The surface this binder covers is built mostly from helices, with exposed hydrophobic side chains lying among lysines, glutamines and acidic residues, and with loops along its border. It belongs to a winged helix-turn-helix transcriptional regulator from an unclassified Campylobacter, and our sequence may be just one domain of that protein.

Here is the target: MQINMNNVTCPLQIAANMINGKWKSIIIFQLSLGNSSLSKLQKDIIGISQKMLLEHLNQLRENGLVDKITYDGYPLKVEYFLTNRGKQMLKAIIIFQEIGIEVLKEKKLFNALNEKSLSYIRKSK

And here is the starting binder, a nanobody: QVQLVESGGALVQPGGSLRLSCAASGFTISTAVLRWYRQAPGKEREWVAGMQAPVGYTSYEDSVKGRFTISRDDARNTVYLQMNSLKPEDTAVYYCNVFKYDDYWGQGTQVTVSS

Co-folded model of the target and the binder:
């Protein structure tokens, strides 16, 4: 996202747009557990296509939230990880998750969902 | 002042088991992201296992999946790594990491797997 100084955009809108949609916050949360390859991220995030995952990873990289390391050798290994800015964004996402958990508890829905996949719509196995 | 103290590292034969502990003080682990990393001599530090403590979700690096288990005891404010079926390639210094607002690291504990 590019800031146009002739049409100054609200800092809140800039940050919110970095994680807009269904997938970006989920990807950041998966990477909070540890660095991951593309194939592992796709396996762990149920319902995301490889094309969609790559597009979102590129957007997250363009905004400085995620980066990748390419290891030389055979087989070629690429890992994605959270940058320092990505870790700052994760702090906000953790607060969002805490709020979501409280809402689910108030509606007595917390235990009705698979607790291991509440935020990710993850199916066991 | 947050402190993480790892313990339980040892010399063990291939196929053996170890349980690493990471005792936290100055911080409540039940609301954080909990991680284990390792660093073999001459290599980059690599992620091993992680847990989102509030919801209990875990994830593992592929080479340790099925052999290693991250867990916690909230009453003791301690993170664990149960390591089974150990291999020489698991030889490394193992580091505990806790994240909520900042990264906090332990000093590491040495695990050596050799016959």
């Amino acid at each position: 996202m590019q800031i146009n100084m002739n049409n100054v955009t609200c800092p809140l809108q800039i940050a919110a747009n970095m994680i807009n949609g269904k997938w970006k916050s989920i990807i950041i949360f998966q990477l909070s557990l540890g660095n991951s390859s593309l194939s592992k991220l796709q396996k762990d995030i149920i319902g995301i296509s490889q094309k969609m995952l790559l597009e979102h990873l590129n957007q997250l990289r363009e905004n400085g939230l995620v980066d990748k390391i390419t290891y030389d050798g055979y087989p070629l290994k690429v890992e994605y990880f959270l940058t320092n800015r990505g870790k700052q964004m994760l702090k906000a996402i953790i607060i969002f998750q805490e709020i979501g958990i409280e809402v689910l508890k108030e509606k007595k829905l917390f235990n009705a969902l698979n607790e291991k996949s509440l935020s990710y719509i993850r199916k066991s196995k | 002042q947050v402190q993480l103290v790892e313990s339980g590292g040892a010399l063990v034969q291939p196929g053996g088991s170890l349980r690493l502990s990471c005792a936290a003080s100055g911080f409540t682990i039940s609301t954080a992201v909990l991680r284990w990393y390792r660093q073999a001599p001459g290599k980059e530090r690599e992620w091993v296992a992680g847990m989102q403590a509030p919801v209990g979700y875990t994830s593992y690096e592929d080479s340790v999946k099925g052999r290693f288990t991250i867990s916690r005891d909230d009453a003791r404010n301690t993170v664990y790594l149960q390591m089974n079926s150990l291999k020489p390639e698991d030889t490394a210094v193992y580091y505990c990491n806790v994240f909520k607002y900042d990264d906090y690291w332990g000093q590491g504990t040495q695990v050596t797997v050799s016959s």

We number residues sequentially along each chain, without an antibody numbering scheme. All structures and effects on binding are computed rather than measured, and each verdict reflects how a structure prediction rates the interface.

At the outset, the binder's Arg35 and Trp47 hydrogen-bond to the target backbone at Ser32 and Leu33. Its CDR2 lies over the target's Phe29, Gln30 and Leu33, while CDR3 meets the helix running from Lys87 to Glu98. Each candidate is made from the current lead and compared with it.

We begin with P54R, in CDR2, which is predicted to be beneficial. The proline has no consistent contact with the target, whereas the arginine lies against the target's Glu98 and Ile101 and forms a salt bridge with Glu98. The binder's Lys100 gives up its own bridge to that glutamate, and the target's Lys105 brings a like charge close. Still, a long, positively charged side chain seems to suit this spot, and the candidate becomes the current lead.

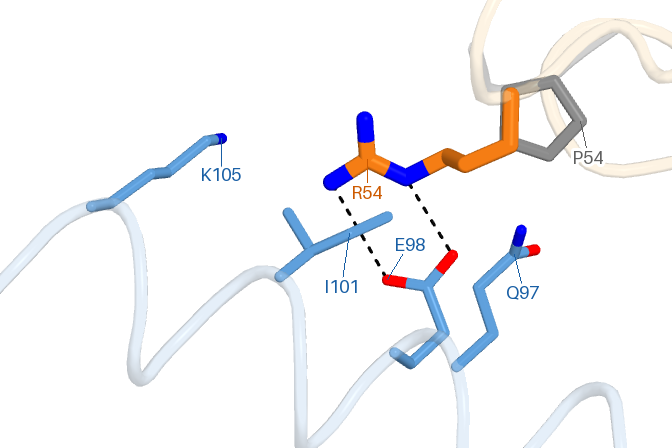
P54R near the target's Glu98, Ile101 and Lys105, with the old side chain in gray, the new one in orange and target residues in blue. Only one of the repeated predictions is pictured each time, with dashes for its possible hydrogen bonds; the discussion ignores those that don't recur across predictions.

Next, R54P together with Y101P in CDR3 ranks far worse, and the binder can no longer be placed reliably. Restoring proline removes the arginine's bridge to the target's Glu98. At binder position 101, tyrosine makes a backbone hydrogen bond to the target's Lys91, and proline constrains that backbone. We cannot divide the blame, so we keep the current lead.

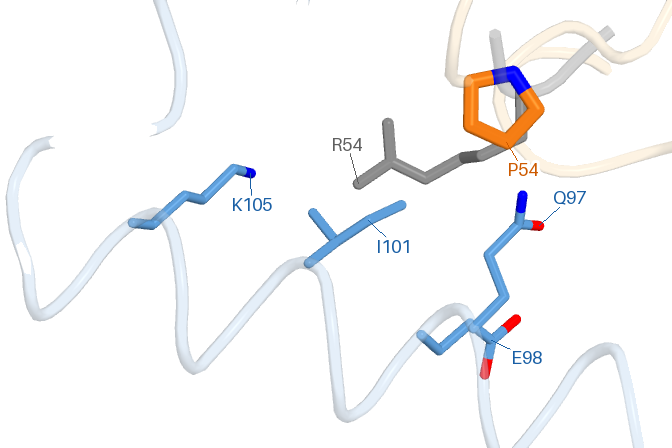
R54P beside the target's Gln97, Glu98, Ile101 and Lys105.

Combining R35K in CDR1 with G50K in CDR2 is predicted to be severely damaging, again leaving no trustworthy complex. The binder's Arg35 donates a hydrogen bond to the backbone of the target's Ser32, which the shorter lysine may not reproduce. Gly50 only grazes the target's Leu33, and a lysine there could crowd it. Neither change is kept.

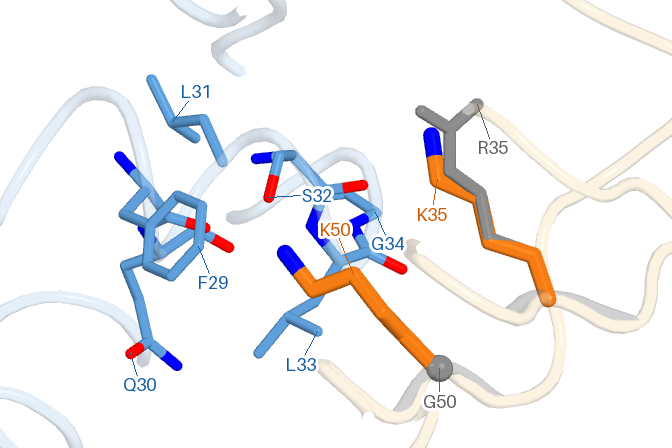
G50K and R35K, overlaid on the earlier pose, near the target's Ser32, Leu33 and Gly34.

Now take S59T in CDR2 with Y101P: the predicted effect is positive. Threonine keeps serine's contact with the target's Leu33 and its hydrogen bond to Lys40, and adds one to Asp44, perhaps because the extra methyl group orients the hydroxyl. Pro101 trades the backbone hydrogen bond for close contact with the target's Leu90 and Lys91. So this proline is acceptable alongside Arg54 and Thr59, although we cannot say which mutation earns the gain. Both enter the current lead.

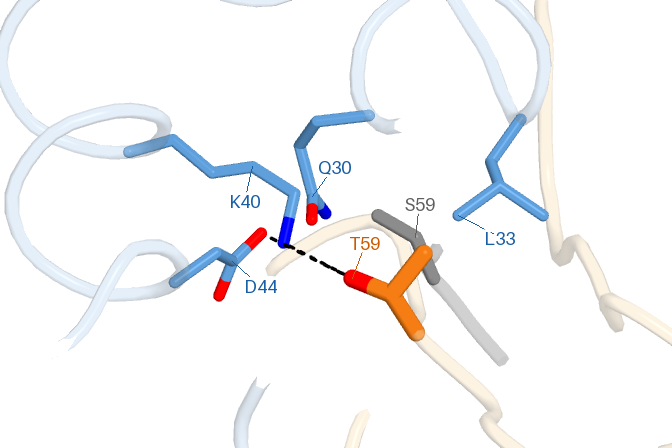
S59T with the target's Leu33, Lys40 and Asp44.

The candidate carrying G56L in CDR2 and F99L in CDR3 ranks much lower. Leu99 touches the same target residues as the phenylalanine, Ser32, Lys87 and Leu90, and Leu56 adds a backbone hydrogen bond to the target's Asn114. However, the binder's Gln52 loses a hydrogen bond to the target's Gln97, and the neighboring Tyr57 changes partners. Replacing glycine may reshape CDR2, though these contacts hardly explain so large a fall. The current lead stays.

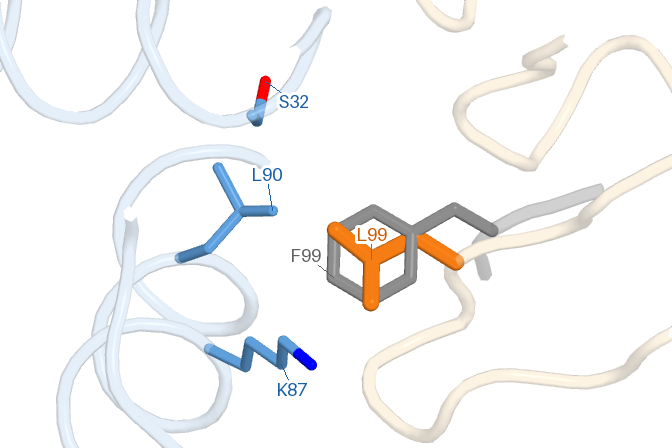
F99L among the target's Ser32, Lys87 and Leu90.

M51E with Y57I, both in CDR2, is predicted to be strongly deleterious. Binder position 51 just brushes the target's Leu33 with either side chain. Tyr57 hydrogen-bonds to the target's Gln30 and rests on Leu33 and the stretch from Glu115 to Leu118; isoleucine has no polar tip and settles against Leu118 and Ile121. The binder's Thr59 also loses the target's Asp44. Either the missing hydroxyl or the new charge could be responsible, and we discard both changes.

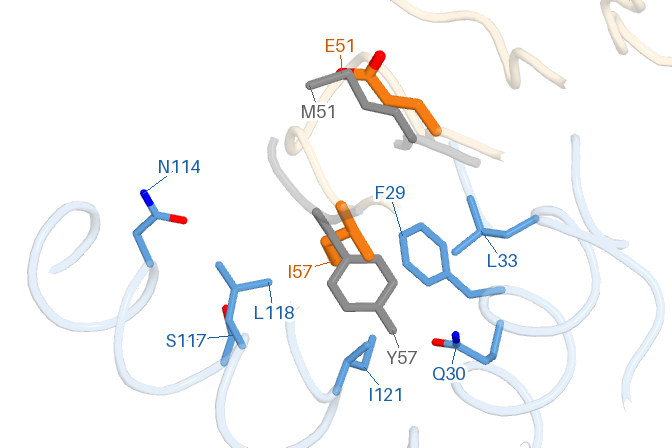
Y57I and M51E near the target's Gln30, Leu33, Leu118 and Ile121.

On its own, Y57K is predicted to be neutral. Lysine gives up the ring's packing but keeps a hydrogen bond to the target's Gln30 and adds one to the backbone of Asp44. The binder shifts, bringing its Phe99 against the target's Lys91 and Ile94 and its Asp102 into a salt bridge with Lys91. The gains and losses appear to cancel, and the current lead keeps its tyrosine.

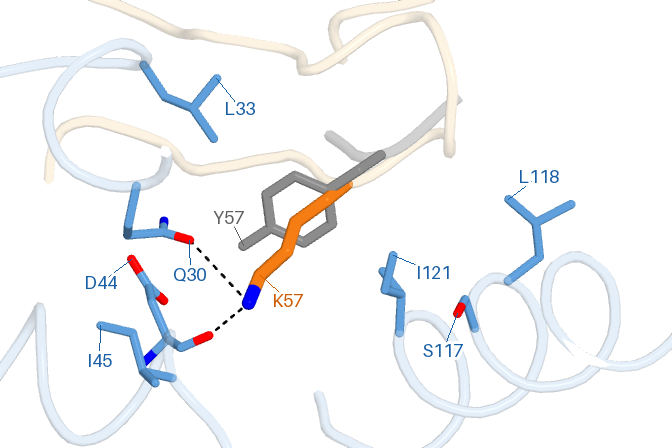
Y57K with the target's Gln30, Leu33 and Asp44.

Back in CDR3, F99Y ranks worse. The added hydroxyl hydrogen-bonds to the backbone of the target's Lys87, and the ring still meets Leu90, but it no longer sits snugly against Ser32 and Lys87. The new bond may not repay the cost of fitting a polar group here. We retain phenylalanine.

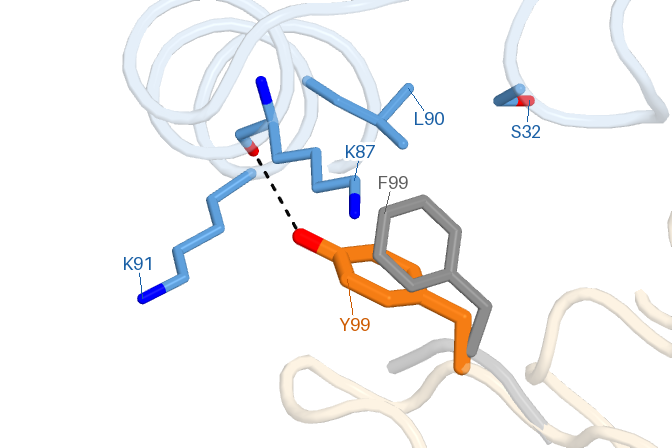
F99Y next to the target's Ser32, Lys87, Leu90 and Lys91.

For F99M, the predicted effect is negative. Methionine preserves the contacts with the target's Ser32 and Lys87 but loses Leu90. A flexible chain probably fills this site less well than a flat, nonpolar ring, so the current lead is unchanged.

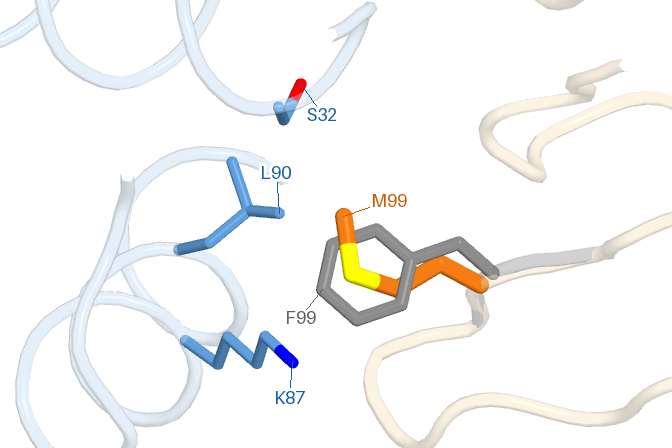
F99M beside the target's Ser32, Lys87 and Leu90.

Q52N, in CDR2, is predicted to be advantageous. The shorter amide keeps both the contact with the target's Phe29 and the hydrogen bond to Gln97, while letting go of Leu118. Meanwhile, the binder's Val33 reaches the target's Phe29, and its Phe99 reaches Ile94. Removing a methylene plausibly lets the surfaces sit closer, and we carry Asn52 forward.

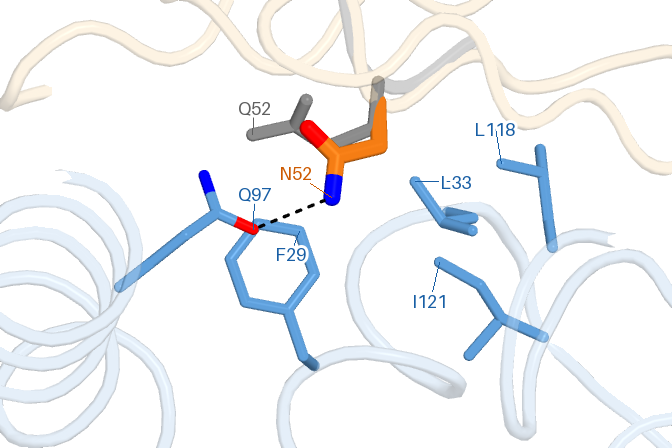
Q52N with the target's Phe29, Gln97 and Leu118.

With T31S in CDR1 and K100P in CDR3, the candidate ranks higher. Binder position 31 stays marginal, skimming the target's Glu98 before and Ile94 afterward. Lys100 has no stable partner by now, whereas proline sets its ring against the target's Ile94 and may stiffen the loop next to Pro101. That is an appealing explanation, but neither mutation is tested alone. The pair joins the current lead.

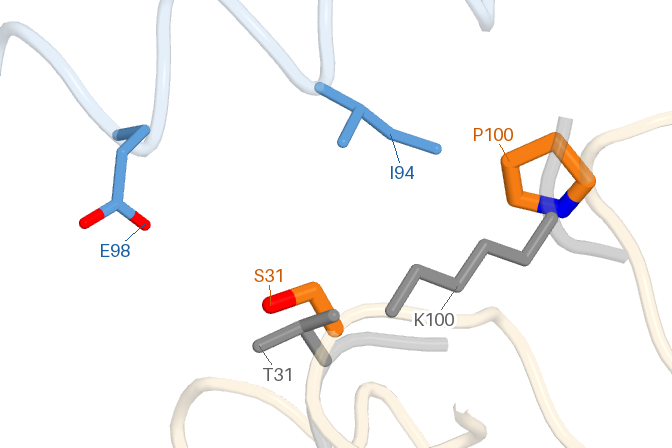
T31S and K100P near the target's Ile94 and Glu98.

Pairing G56H with Y57K is predicted to be deleterious. Histidine, like the glycine, finds no lasting partner. Lys57 again bonds to the backbone of the target's Asp44, but this time it misses Gln30 as well as the tyrosine's packing on Leu33. The binder's Asp102 also loses its bridge to the target's Lys91. The lysine's earlier neutrality makes histidine a suspect, although the background has changed since then. We keep neither.

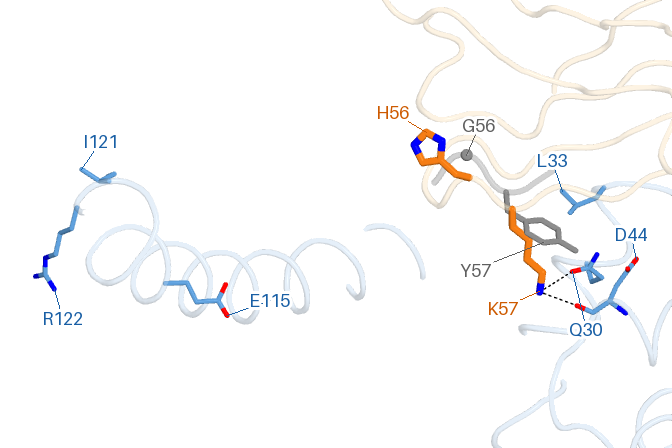
Y57K and G56H, shown with the target's Gln30, Leu33 and Asp44.

R54F ranks lower than the current lead. The ring lies along the target's Ile94, Gln97 and Glu98, but it cannot form the arginine's salt bridge and no longer touches Ile101. The binder's Pro100 also loses the target's Ile94, and its Asp102 swaps Lys91 for Lys87. Bulk alone appears to be a poor substitute for charge here, so arginine stays.

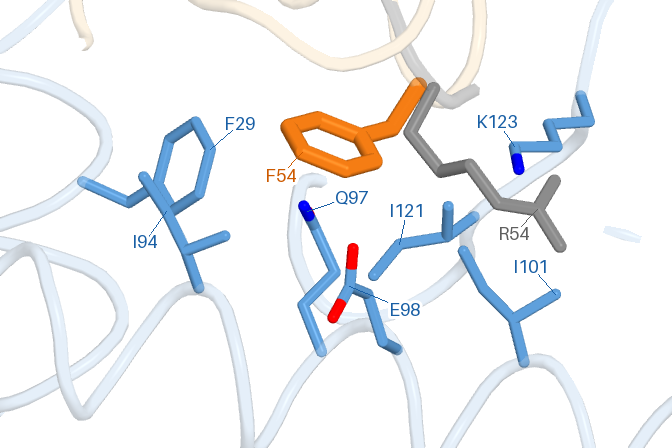
R54F alongside the target's Ile94, Gln97, Glu98 and Ile101.

When we combine V33D in CDR1 with G50D, the predicted effect is sharply negative, and no dependable binding mode emerges. The binder's Val33 nestles against the target's Phe29, Ser32 and Leu33, and its Gly50 borders that same leucine. Carboxylates would likely shed water here without finding a compensating charge. The current lead stands.

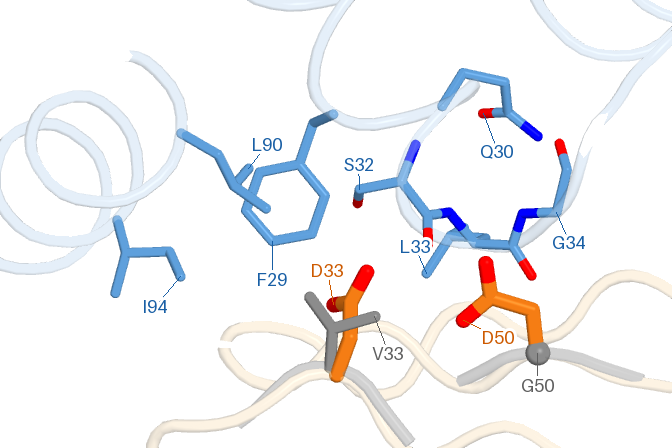
V33D and G50D, superimposed on the earlier pose, near the target's Phe29, Ser32 and Leu33.

N52Y plus P100M ranks far lower. Tyrosine still touches the target's Phe29, but it leans on Gln97 and hydrogen-bonds to Glu98 instead. The binder's Val33 loses the target's Phe29, and Met100 only skims the Ile94 that proline contacts closely. The large ring may prop the surfaces apart, and methionine may loosen CDR3. We take neither forward.

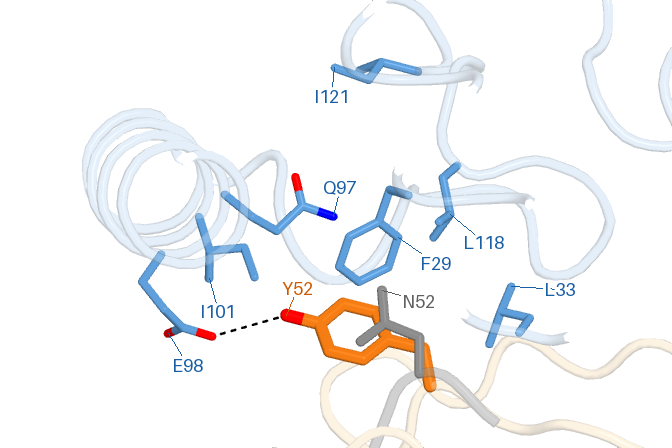
N52Y with the target's Phe29, Gln97 and Glu98.

The combination of M51I and V55L in CDR2 is predicted to be highly damaging. Binder position 51 remains at the fringe of the target's Leu33. Val55 makes only light contact, whereas leucine presses against the target's Gln97, Ile101 and Phe110. Yet established contacts disappear: the binder's Val33, Arg35 and Asn52 lose their links to the target's Phe29, Ser32 and Gln97, respectively. New packing at the edge seems to come at the center's expense, and the current lead remains.

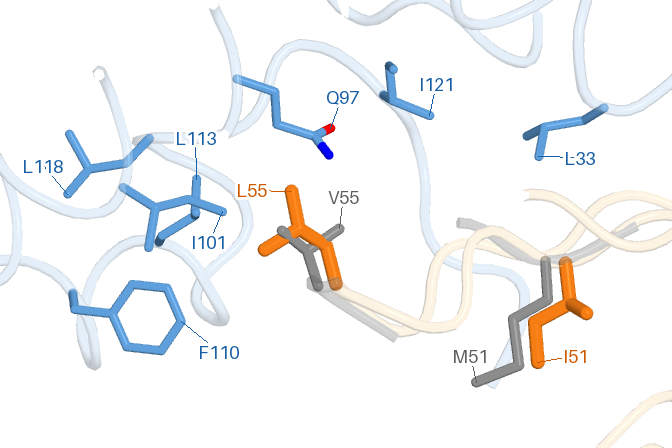
V55L and M51I near the target's Leu33, Gln97, Ile101 and Phe110.

V55F by itself ranks much worse. The ring makes firm contact with the target's Gln97 and Ile101, which valine merely grazes, but the binder moves. Its Val33 and Asn52 again lose the target's Phe29 and Gln97, and its Arg54 leaves Ile101. This single mutation supports the inference that bulk at position 55 displaces more useful contacts. We keep valine.

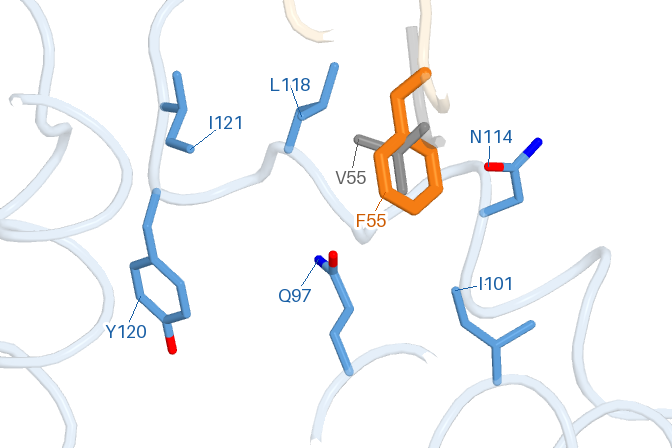
V55F beside the target's Gln97, Ile101 and Leu118.

The best design overall therefore carries T31S, Q52N, P54R, S59T, K100P and Y101P. It ranks far better than the start, and its interface is predicted with confidence.

Here is its sequence: QVQLVESGGALVQPGGSLRLSCAASGFTISSAVLRWYRQAPGKEREWVAGMNARVGYTTYEDSVKGRFTISRDDARNTVYLQMNSLKPEDTAVYYCNVFPPDDYWGQGTQVTVSS

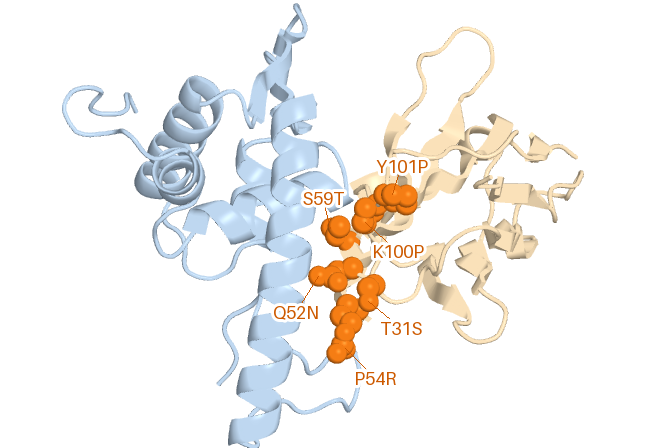
The whole final complex, with the target in pale blue, the binder in pale orange and the side chains that differ from the start as orange spheres.

So what does this target want? Around its Phe29, Ser32 and Leu33, the predictions favor a close fit, with the binder's Val33 and Trp47 supplying nonpolar surface, and Arg35 and Trp47 bonding to the target backbone. Binder position 52 suits a short amide directed at the target's Gln97. Position 57 suits a hydrogen-bond donor that reaches the target's Gln30, and position 59 a small hydroxyl side chain for Lys40 and Asp44.

Along the helix from the target's Lys87 to Ile101, the predictions favor phenylalanine at binder position 99, with prolines at 100 and 101, although each proline arrives with another mutation. Complementary charges flank that packing: the binder's Arg54 pairs with the target's Glu98, and its Asp102 and Asp103 pair with Lys91 and Lys87.

The predictions argue against bulk at binder position 55, losing the arginine at 54 and replacing Phe99. On the weaker evidence of paired mutations, they also discourage charge at 33 or 50, a large ring at 52, and changes to Arg35, Met51 or Gly56. Above all, they favor side chains that add a contact while leaving the central fit undisturbed.